We start with a 125-residue nanobody set against a TonB C-terminal domain-containing protein from Pseudomonadota. Every structure and every effect on binding here is computed, and none has been measured.

The target: MNNPAPDYPRLSKRLREEGVVVLELVVHKDGSVSQVEVQRSSGYPRLDKAALAAVRNWRYVPATRNGEAIDYRYRQPIEFSLTRAQQ

The starting nanobody, numbered sequentially along its chain: QVQLVESGGGLVQTGGSLRLSCAASGRTSSIRAMGWFRQAPGKEREFVSSIIWLADYPFYANSVKGRFTISRDNAKNTVYLQMNSLKAEDTAVYYCAAQTRNPYVSEGPGNYDYWGQGTQVTVSS

A model of the two together, with the target as the first chain:
């Protein structure tokens, strides 16, 4: 699975804004996502928006039950840190 | 490469406590999150708890919330799972796992790219 990290907003870098946003989302049987919402804000709306924009296009390995793919609600933390390189 | 070694499993009576440890070695600076999963005989591996490493931010499965506590020691590259008020249904092999790549998720095992060998926890009445 190869999903690009969110773009770190330039103003957030300048203002040294950091934090963790926790998103909640549904991963479908085909690995696509929907219902992406902020469960817990990073404390900075710019960071939250950047995380939302990135994750909407991500693909996941779906959950399974007895070997069969199912829709499943996941929590997705996104860390914005100026001291740790994004991958 | 990251290596994970679990310890602290064992036999305990219902209502008892155990503390699991998982020591990471190798390229530990790449660790973004660590977590615990468990697998009972005949069941699928299930999420127990995870922690975002630098933010020190924990997640718990509903079945263990309030009874288990995950914590980390950054200096030792070690994650702990304190398990209190143990029940028979907690009997399982407990696996430590790490995520070193973006994205990482709190619960999905498919995003954990390194795994330990497992440690047995048995809860008897």
């Amino acid at each position: 699975m190869n999903n690009p990290a969110p773009d770190y907003p330039r103003l957030s870098k300048r203002l040294r804004e950091e934090g963790v946003v926790v998103l909640e989302l549904v991963v479908h049987k085909d690995g696509s996502v929907s219902q992406v919402e902020v469960q817990r804000s990073s404390g900075y709306p710019r960071l939250d928006k950047a995380a939302l924009a990135a994750v909407r296009n991500w693909r996941y390995v779906p959950a399974t039950r007895n070997g069969e793919a199912i829709d499943y609600r996941y929590r997705q933390p996104i860390e914005f840190s100026l001291t740790r390189a994004q991958q | 490469q990251v290596q994970l070694v679990e310890s602290g499993g064992g036999l305990v009576q219902t209502g008892g406590s155990l503390r699991l440890s998982c020591a990471a070695s190798g390229r530990t600076s790449s660790i973004r999150a660590m977590g615990w999963f468990r697998q009972a005989p005949g069941k699928e591996r299930e999420f127990v708890s995870s922690i975002i490493w630098l933010a020190d931010y924990p997640f718990y499965a509903n079945s263990v919330k309030g009874r288990f506590t995950i914590s980390r020691d950054n200096a030792k590259n070690t994650v702990y799972l304190q398990m209190n008020s143990l029940k028979a249904e907690d009997t399982a092999v407990y696996y430590c796992a790490a995520q070193t790549r973006n994205p990482y998720v709190s619960e999905g095992p498919g995003n954990y790219d390194y795994w330990g060998q497992g440690t047995q926890v048995t809860v008897s009445s």

The nanobody's CDR3 lies along a target strand, where its Tyr104 and Ser106 hydrogen bond to the target's Gln76 and Arg75, and its Glu107 forms a salt bridge with that arginine. From CDR2, Ile52, Tyr57 and Phe59 cover the target's Val20, Val22, Arg40 and Pro77, while CDR1 meets the target's Arg84. Each mutant is compared with the template, the best design so far, which changes only when a mutant beats it.

We begin with Arg32→Asp, which is predicted to bind worse. The binder's Arg32 sits against the target's Arg84, so swapping a like charge for an opposite one looks helpful. Yet the mutant cannot be placed reliably, and the contacts do not tell us why.

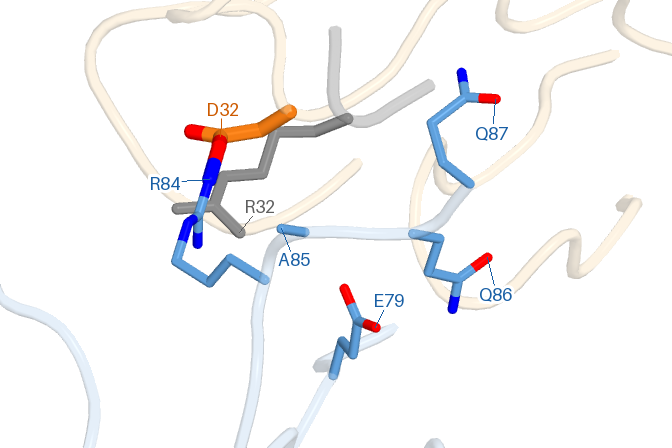
Arg32→Asp near the target's Glu79 and Arg84, with the old side chain gray, the new one orange and target residues blue. Each close-up shows one of several predicted models, with close polar atoms joined by dashes; only those that persist from model to model count as bonds in the text.

With Ala55→Asp + Asn102→Lys + Pro103→Tyr + Val105→Leu, computed binding goes up. In CDR2, Asp55 makes a salt bridge to the target's Arg40 that alanine could not offer, although the binder's Tyr57 loses its hydrogen bond there. In CDR3, Tyr103 keeps proline's contact with the target's Trp58 and reaches Ala5, Pro6 and Ile78. The longer Leu105 adds the target's Tyr74 to Tyr60 and Gln76, while Lys102 only grazes Gln87. The binder's Arg32 also pairs with the target's Glu79. Charge pairing and fuller packing plausibly help, but we cannot divide the credit. This becomes the template.

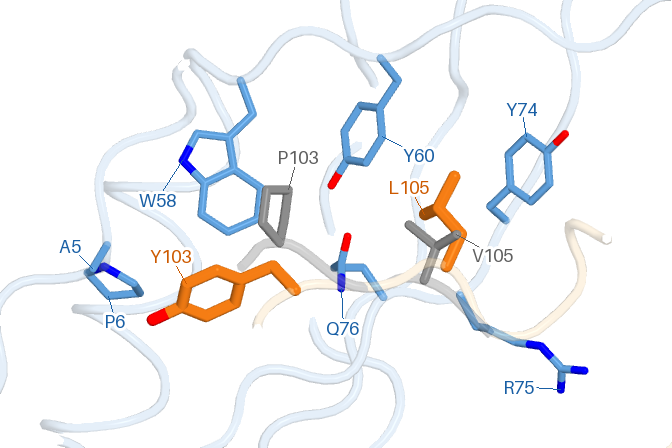
Pro103→Tyr and Val105→Leu among the target's Ala5, Pro6, Trp58, Tyr60 and Tyr74.

Ile52→Val + Tyr57→Ile + Tyr103→Trp + Glu107→Ala is expected to be a much weaker binder. No dependable pose emerges. The CDR2 mutations shrink side chains covering the target's Val20, Pro77 and Val22, tryptophan needs more room beside the target's Trp58, and alanine cannot pair with Arg75. Any of these could be responsible.

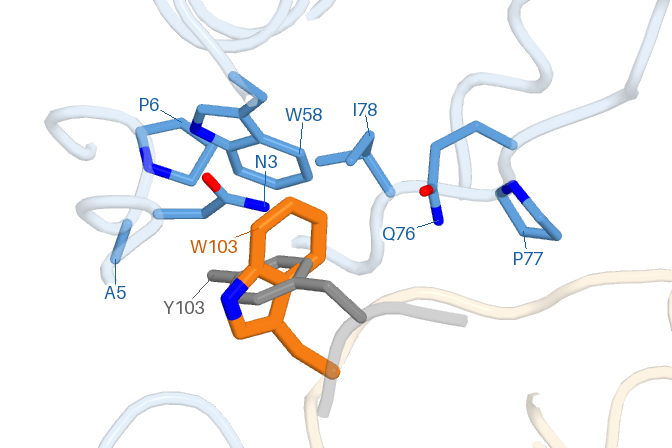
Tyr103→Trp laid onto the template's pose, near the target's Pro6, Trp58 and Ile78.

Next, Asp55→Pro + Leu105→Thr + Ser106→Glu + Glu107→Ser scores far below the template. Its placement is uncertain, so we reason from the old contacts. Proline gives up the salt bridge to the target's Arg40, threonine offers less nonpolar surface to the target's tyrosines, and the acid facing Arg75 moves by one position.

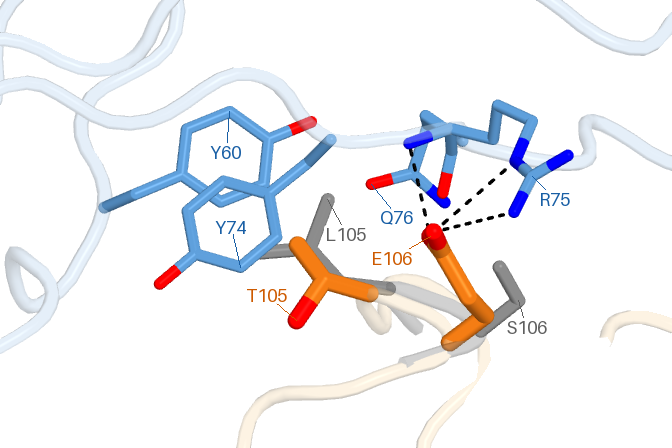
Leu105→Thr and Ser106→Glu beside the target's Tyr60, Tyr74 and Arg75.

Arg32→Lys + Phe59→Ile + Tyr103→Pro + Tyr104→Gln is predicted to destabilize the complex. Lysine keeps the charge near the target's Glu79, but the other mutations remove aromatic rings, including the binder's Phe59 from across the target's Val22, Arg75 and Pro77. Lost packing is a reasonable guess, with no firm pose to check it against.

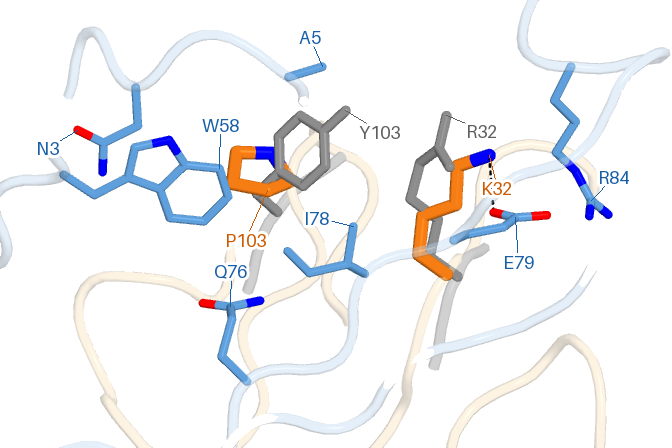
Tyr103→Pro and Arg32→Lys, shown with the target's Trp58, Ile78, Glu79 and Arg84.

The single mutation Gly108→Asn is predicted to bind better. Both residues merely brush the target's Tyr74, and the binder's Asp55 stops packing on Val20, so the contacts do not explain the gain. Perhaps replacing a flexible glycine steadies CDR3. We carry Asn108 into the template.

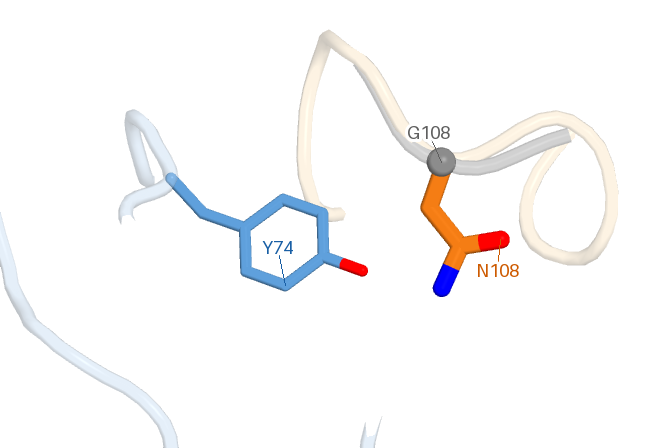
Gly108→Asn next to the target's Tyr74.

For Ser30→Trp + Ile52→Phe + Leu105→Gln + Glu107→Gln, computed binding drops sharply. The mutant finds no clear seat on the target. It brings bulky rings into CDR1 and CDR2, puts a polar amide against the target's Tyr60 and Tyr74, and neutralizes the partner of Arg75. We cannot separate those effects.

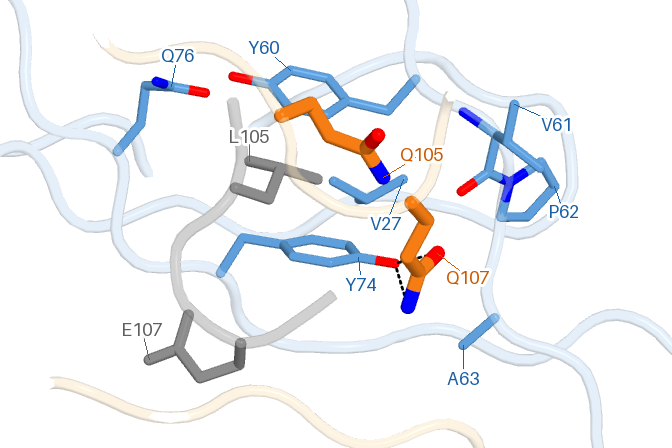
Leu105→Gln and Glu107→Gln near the target's Tyr60, Tyr74 and Gln76.

Tyr57→Leu + Tyr104→Lys + Leu105→Ala + Asn108→Pro is predicted to bind far worse. The binder loses the rings that lay on the target's Arg40 and Pro77, along with most of the side chain that lay on Tyr60 and Tyr74. Proline may also strain the loop, although the pose is too uncertain to say.

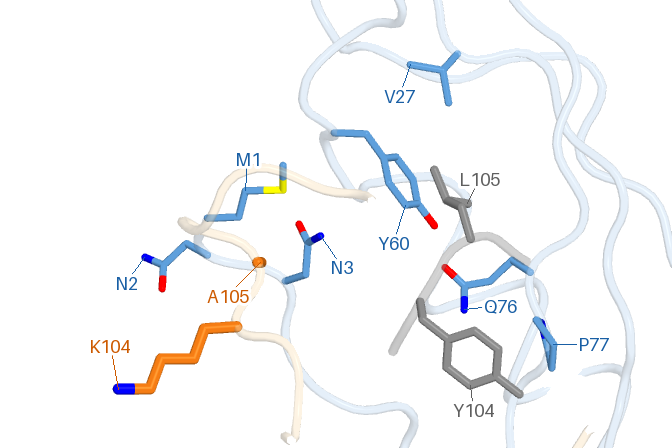
Leu105→Ala and Tyr104→Lys laid onto the template's pose, near the target's Tyr60, Gln76 and Pro77.

Ile31→Leu + Arg32→Tyr + Ile52→Leu + Leu105→Gln also scores far below the template. The isoleucine swaps change shape while staying nonpolar, tyrosine cannot form the salt bridge to the target's Glu79, and glutamine again brings polarity to an aromatic patch. Without a trustworthy pose, each remains a suspect.

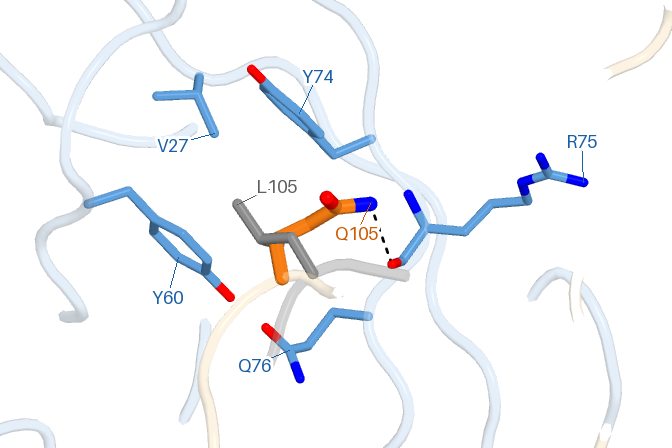
Leu105→Gln among the target's Val27, Tyr60, Tyr74 and Gln76.

Glu107→Ser on its own is expected to be a weaker binder. The glutamate packs on the target's Tyr74 and Arg75, hydrogen bonds to the arginine's backbone and pairs with its charge. Serine, short and neutral, keeps only a faint touch on Tyr74, which suggests that this grip on Arg75 matters.

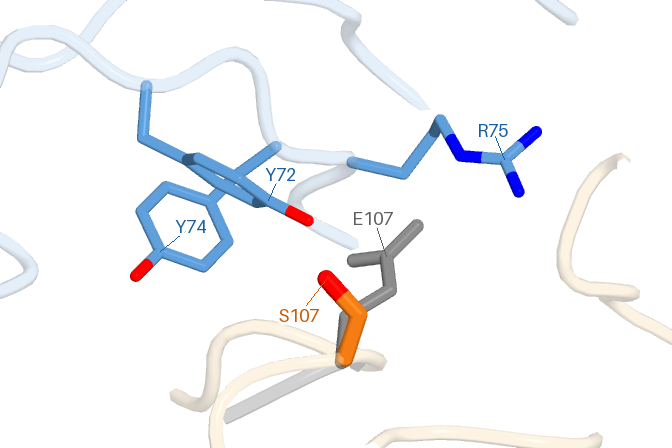
Glu107→Ser beside the target's Tyr72, Tyr74 and Arg75.

One position over, Ser106→Glu is predicted to destabilize the complex greatly. The new glutamate keeps serine's backbone hydrogen bond with the target's Arg75 but gains no salt bridge, and the binder's Glu107 loses its hydrogen bond to that residue's backbone. Neighboring acids may repel each other or compete for the arginine.

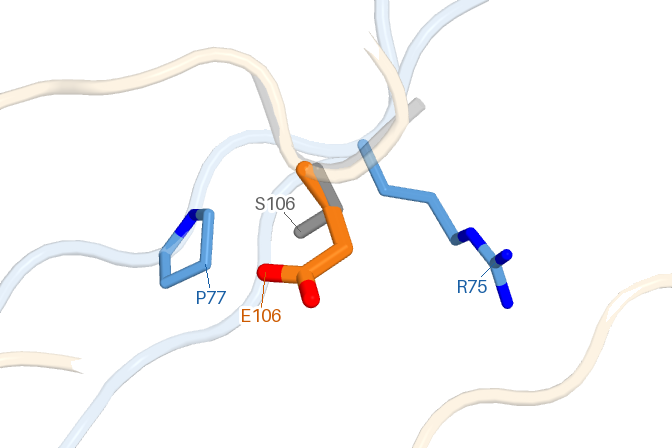
Ser106→Glu near the target's Arg75 and Pro77.

With Glu107→Gly, computed binding falls a long way. As with serine, the hold on the target's Arg75 disappears and only a light touch on Tyr74 remains. The added freedom of glycine may loosen the loop as well.

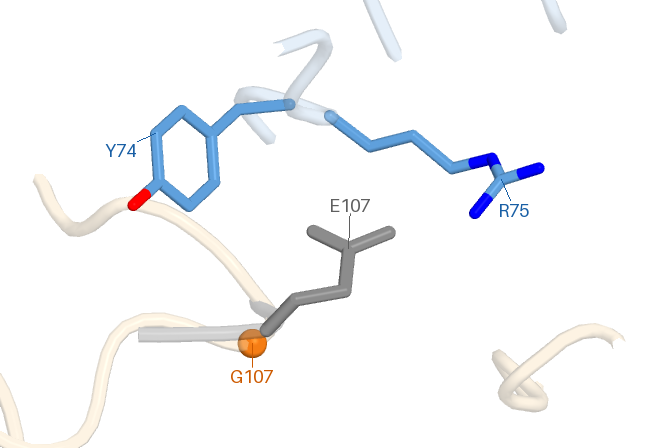
Glu107→Gly beside the target's Tyr74 and Arg75.

Now take Ser30→Gly + Asp56→Gly + Ser106→Glu + Glu107→Ser, which is predicted to bind far better. The binder's Glu106 takes over from Glu107: it packs on the target's Tyr74 and Arg75, forms the salt bridge and hydrogen bonds to the arginine's backbone, while keeping its own main-chain pairing. Ser107 recedes, and Asn108 settles onto the target's Tyr74. The binder's Ile52 and Leu54 leave Val20, and neither new glycine holds a steady contact.

Each CDR3 mutation scored below the template alone, so we infer that Arg75 favors a single acid here, and that position 106 serves once 107 makes way. The glycines may contribute too. The same pair fared badly alongside Asp55→Pro + Leu105→Thr, so context matters. All four mutations enter the template.

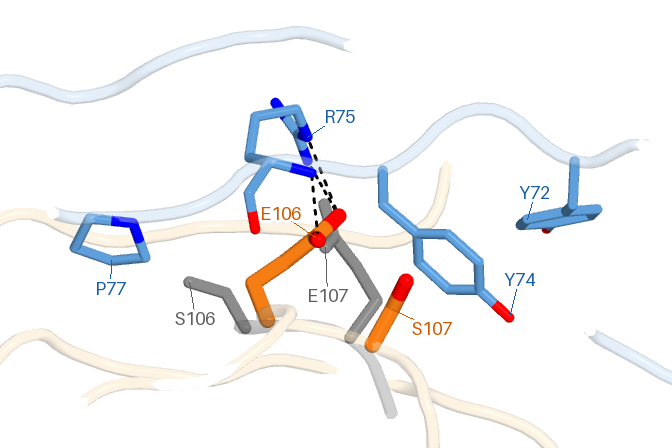
Ser106→Glu and Glu107→Ser with the target's Tyr72, Tyr74, Arg75 and Pro77.

Asp55→Gly + Lys102→Gly + Leu105→Thr + Glu106→Thr is expected to be a much weaker binder. It removes the acids that pair with the target's Arg40 and Arg75, and trims the side chains resting on Gln87 and the tyrosines. Those combined losses may be why no convincing pose appears.

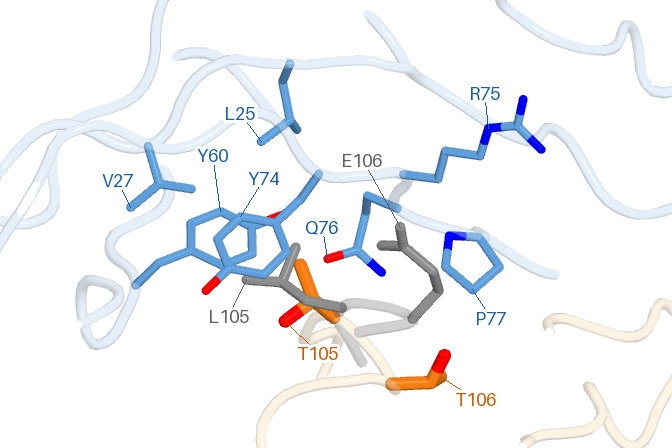
Leu105→Thr and Glu106→Thr near the target's Tyr60, Tyr74 and Arg75.

Asp55→Tyr scores far below the template. The ring packs on the target's Gly19, Val20 and Glu79, and the residue hydrogen bonds to the backbone of Phe80. But the salt bridge to Arg40 is gone, and the binder's Leu54 and Glu106 lose packing on Glu79 and Tyr74. Here, matching the charge seems to be worth more than covering extra surface.

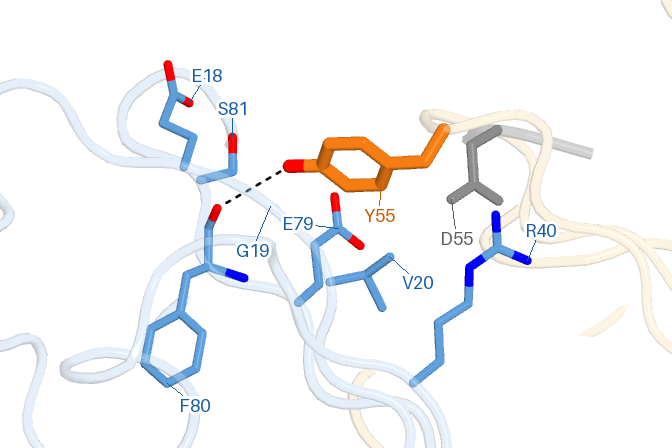
Asp55→Tyr among the target's Gly19, Val20, Arg40, Glu79 and Phe80.

Glu106→Trp is predicted to bind far worse. A bulky, neutral ring replaces the charged partner of the target's Arg75, and the mutant cannot be positioned with confidence. Losing the salt bridge is a likely cause, possibly together with crowding.

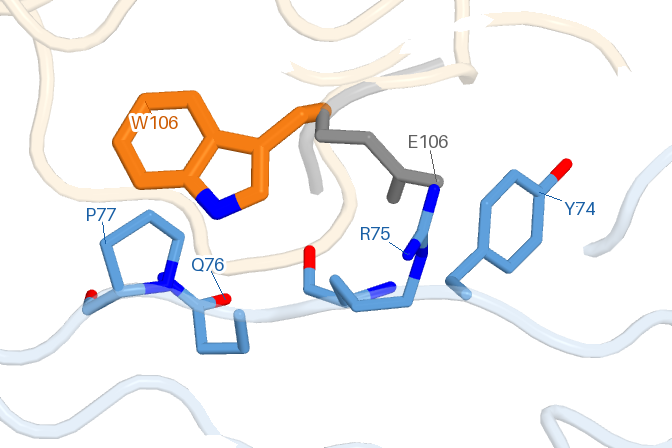
Glu106→Trp laid onto the template's pose, beside the target's Tyr74 and Arg75.

Tyr104→Gln leaves computed binding essentially unchanged. In this template the tyrosine only skims the target's Arg75, Gln76 and Pro77. Glutamine makes a backbone hydrogen bond to Gln76, and the binder's Ile52 regains the target's Val20 while Glu106 slips off Tyr74. The ring appears dispensable, but with no clear gain we keep it.

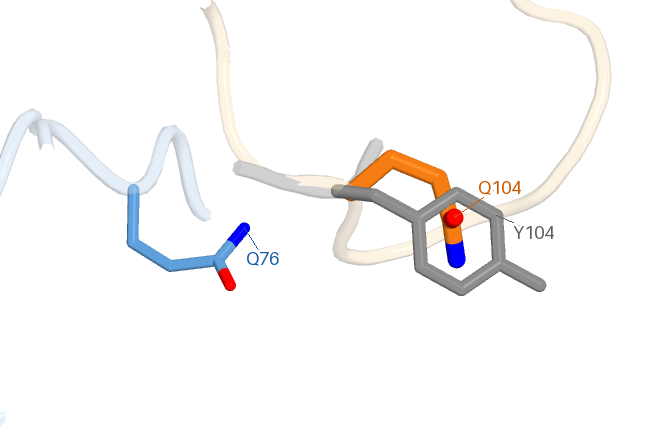
Tyr104→Gln next to the target's Gln76.

The best design overall is therefore the template carrying Ser30→Gly + Ala55→Asp + Asp56→Gly + Asn102→Lys + Pro103→Tyr + Val105→Leu + Ser106→Glu + Glu107→Ser + Gly108→Asn. It is predicted to bind far better than the start, with a confidently modelled interface.

Its sequence: QVQLVESGGGLVQTGGSLRLSCAASGRTSGIRAMGWFRQAPGKEREFVSSIIWLDGYPFYANSVKGRFTISRDNAKNTVYLQMNSLKAEDTAVYYCAAQTRKYYLESNPGNYDYWGQGTQVTVSS

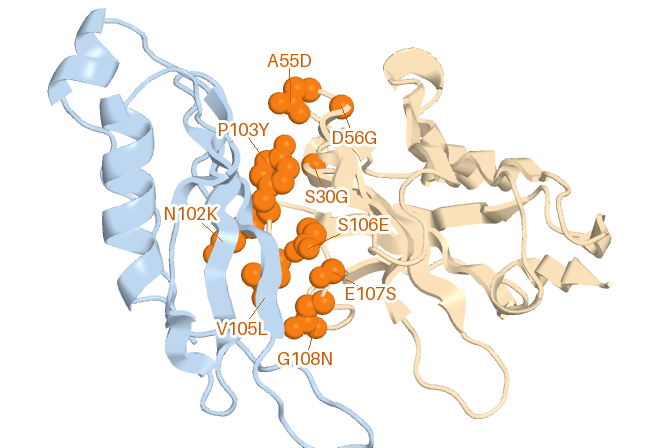
The whole final complex, with the target pale blue, the binder pale orange and side chains that differ from the start as orange spheres.

So what does this target want? The predictions favor acidic partners for its Arg75 and Arg40, supplied by the binder's Glu106 and Asp55, with a backbone pairing at Arg75 and serine beside the glutamate at 107. They favor asparagine over glycine at binder position 108, near the target's Tyr74, and tolerate glutamine at 104.

Around those charges, the best design keeps nonpolar and aromatic packing: the binder's Leu105 on the target's Tyr60, Tyr74 and Gln76, Phe59 across Val22, Arg75 and Pro77, Ile52 on Pro77, and Tyr57 on Arg40. The case for these is less direct, since they were only ever changed alongside other residues.

The predictions disfavor leaving Arg75 without an acid, placing acids at both 106 and 107, trading Asp55 or Glu106 for a large ring, and putting aspartate at binder position 32. They also show that two mutations that each lower computed binding alone can belong together in a design predicted to be much better.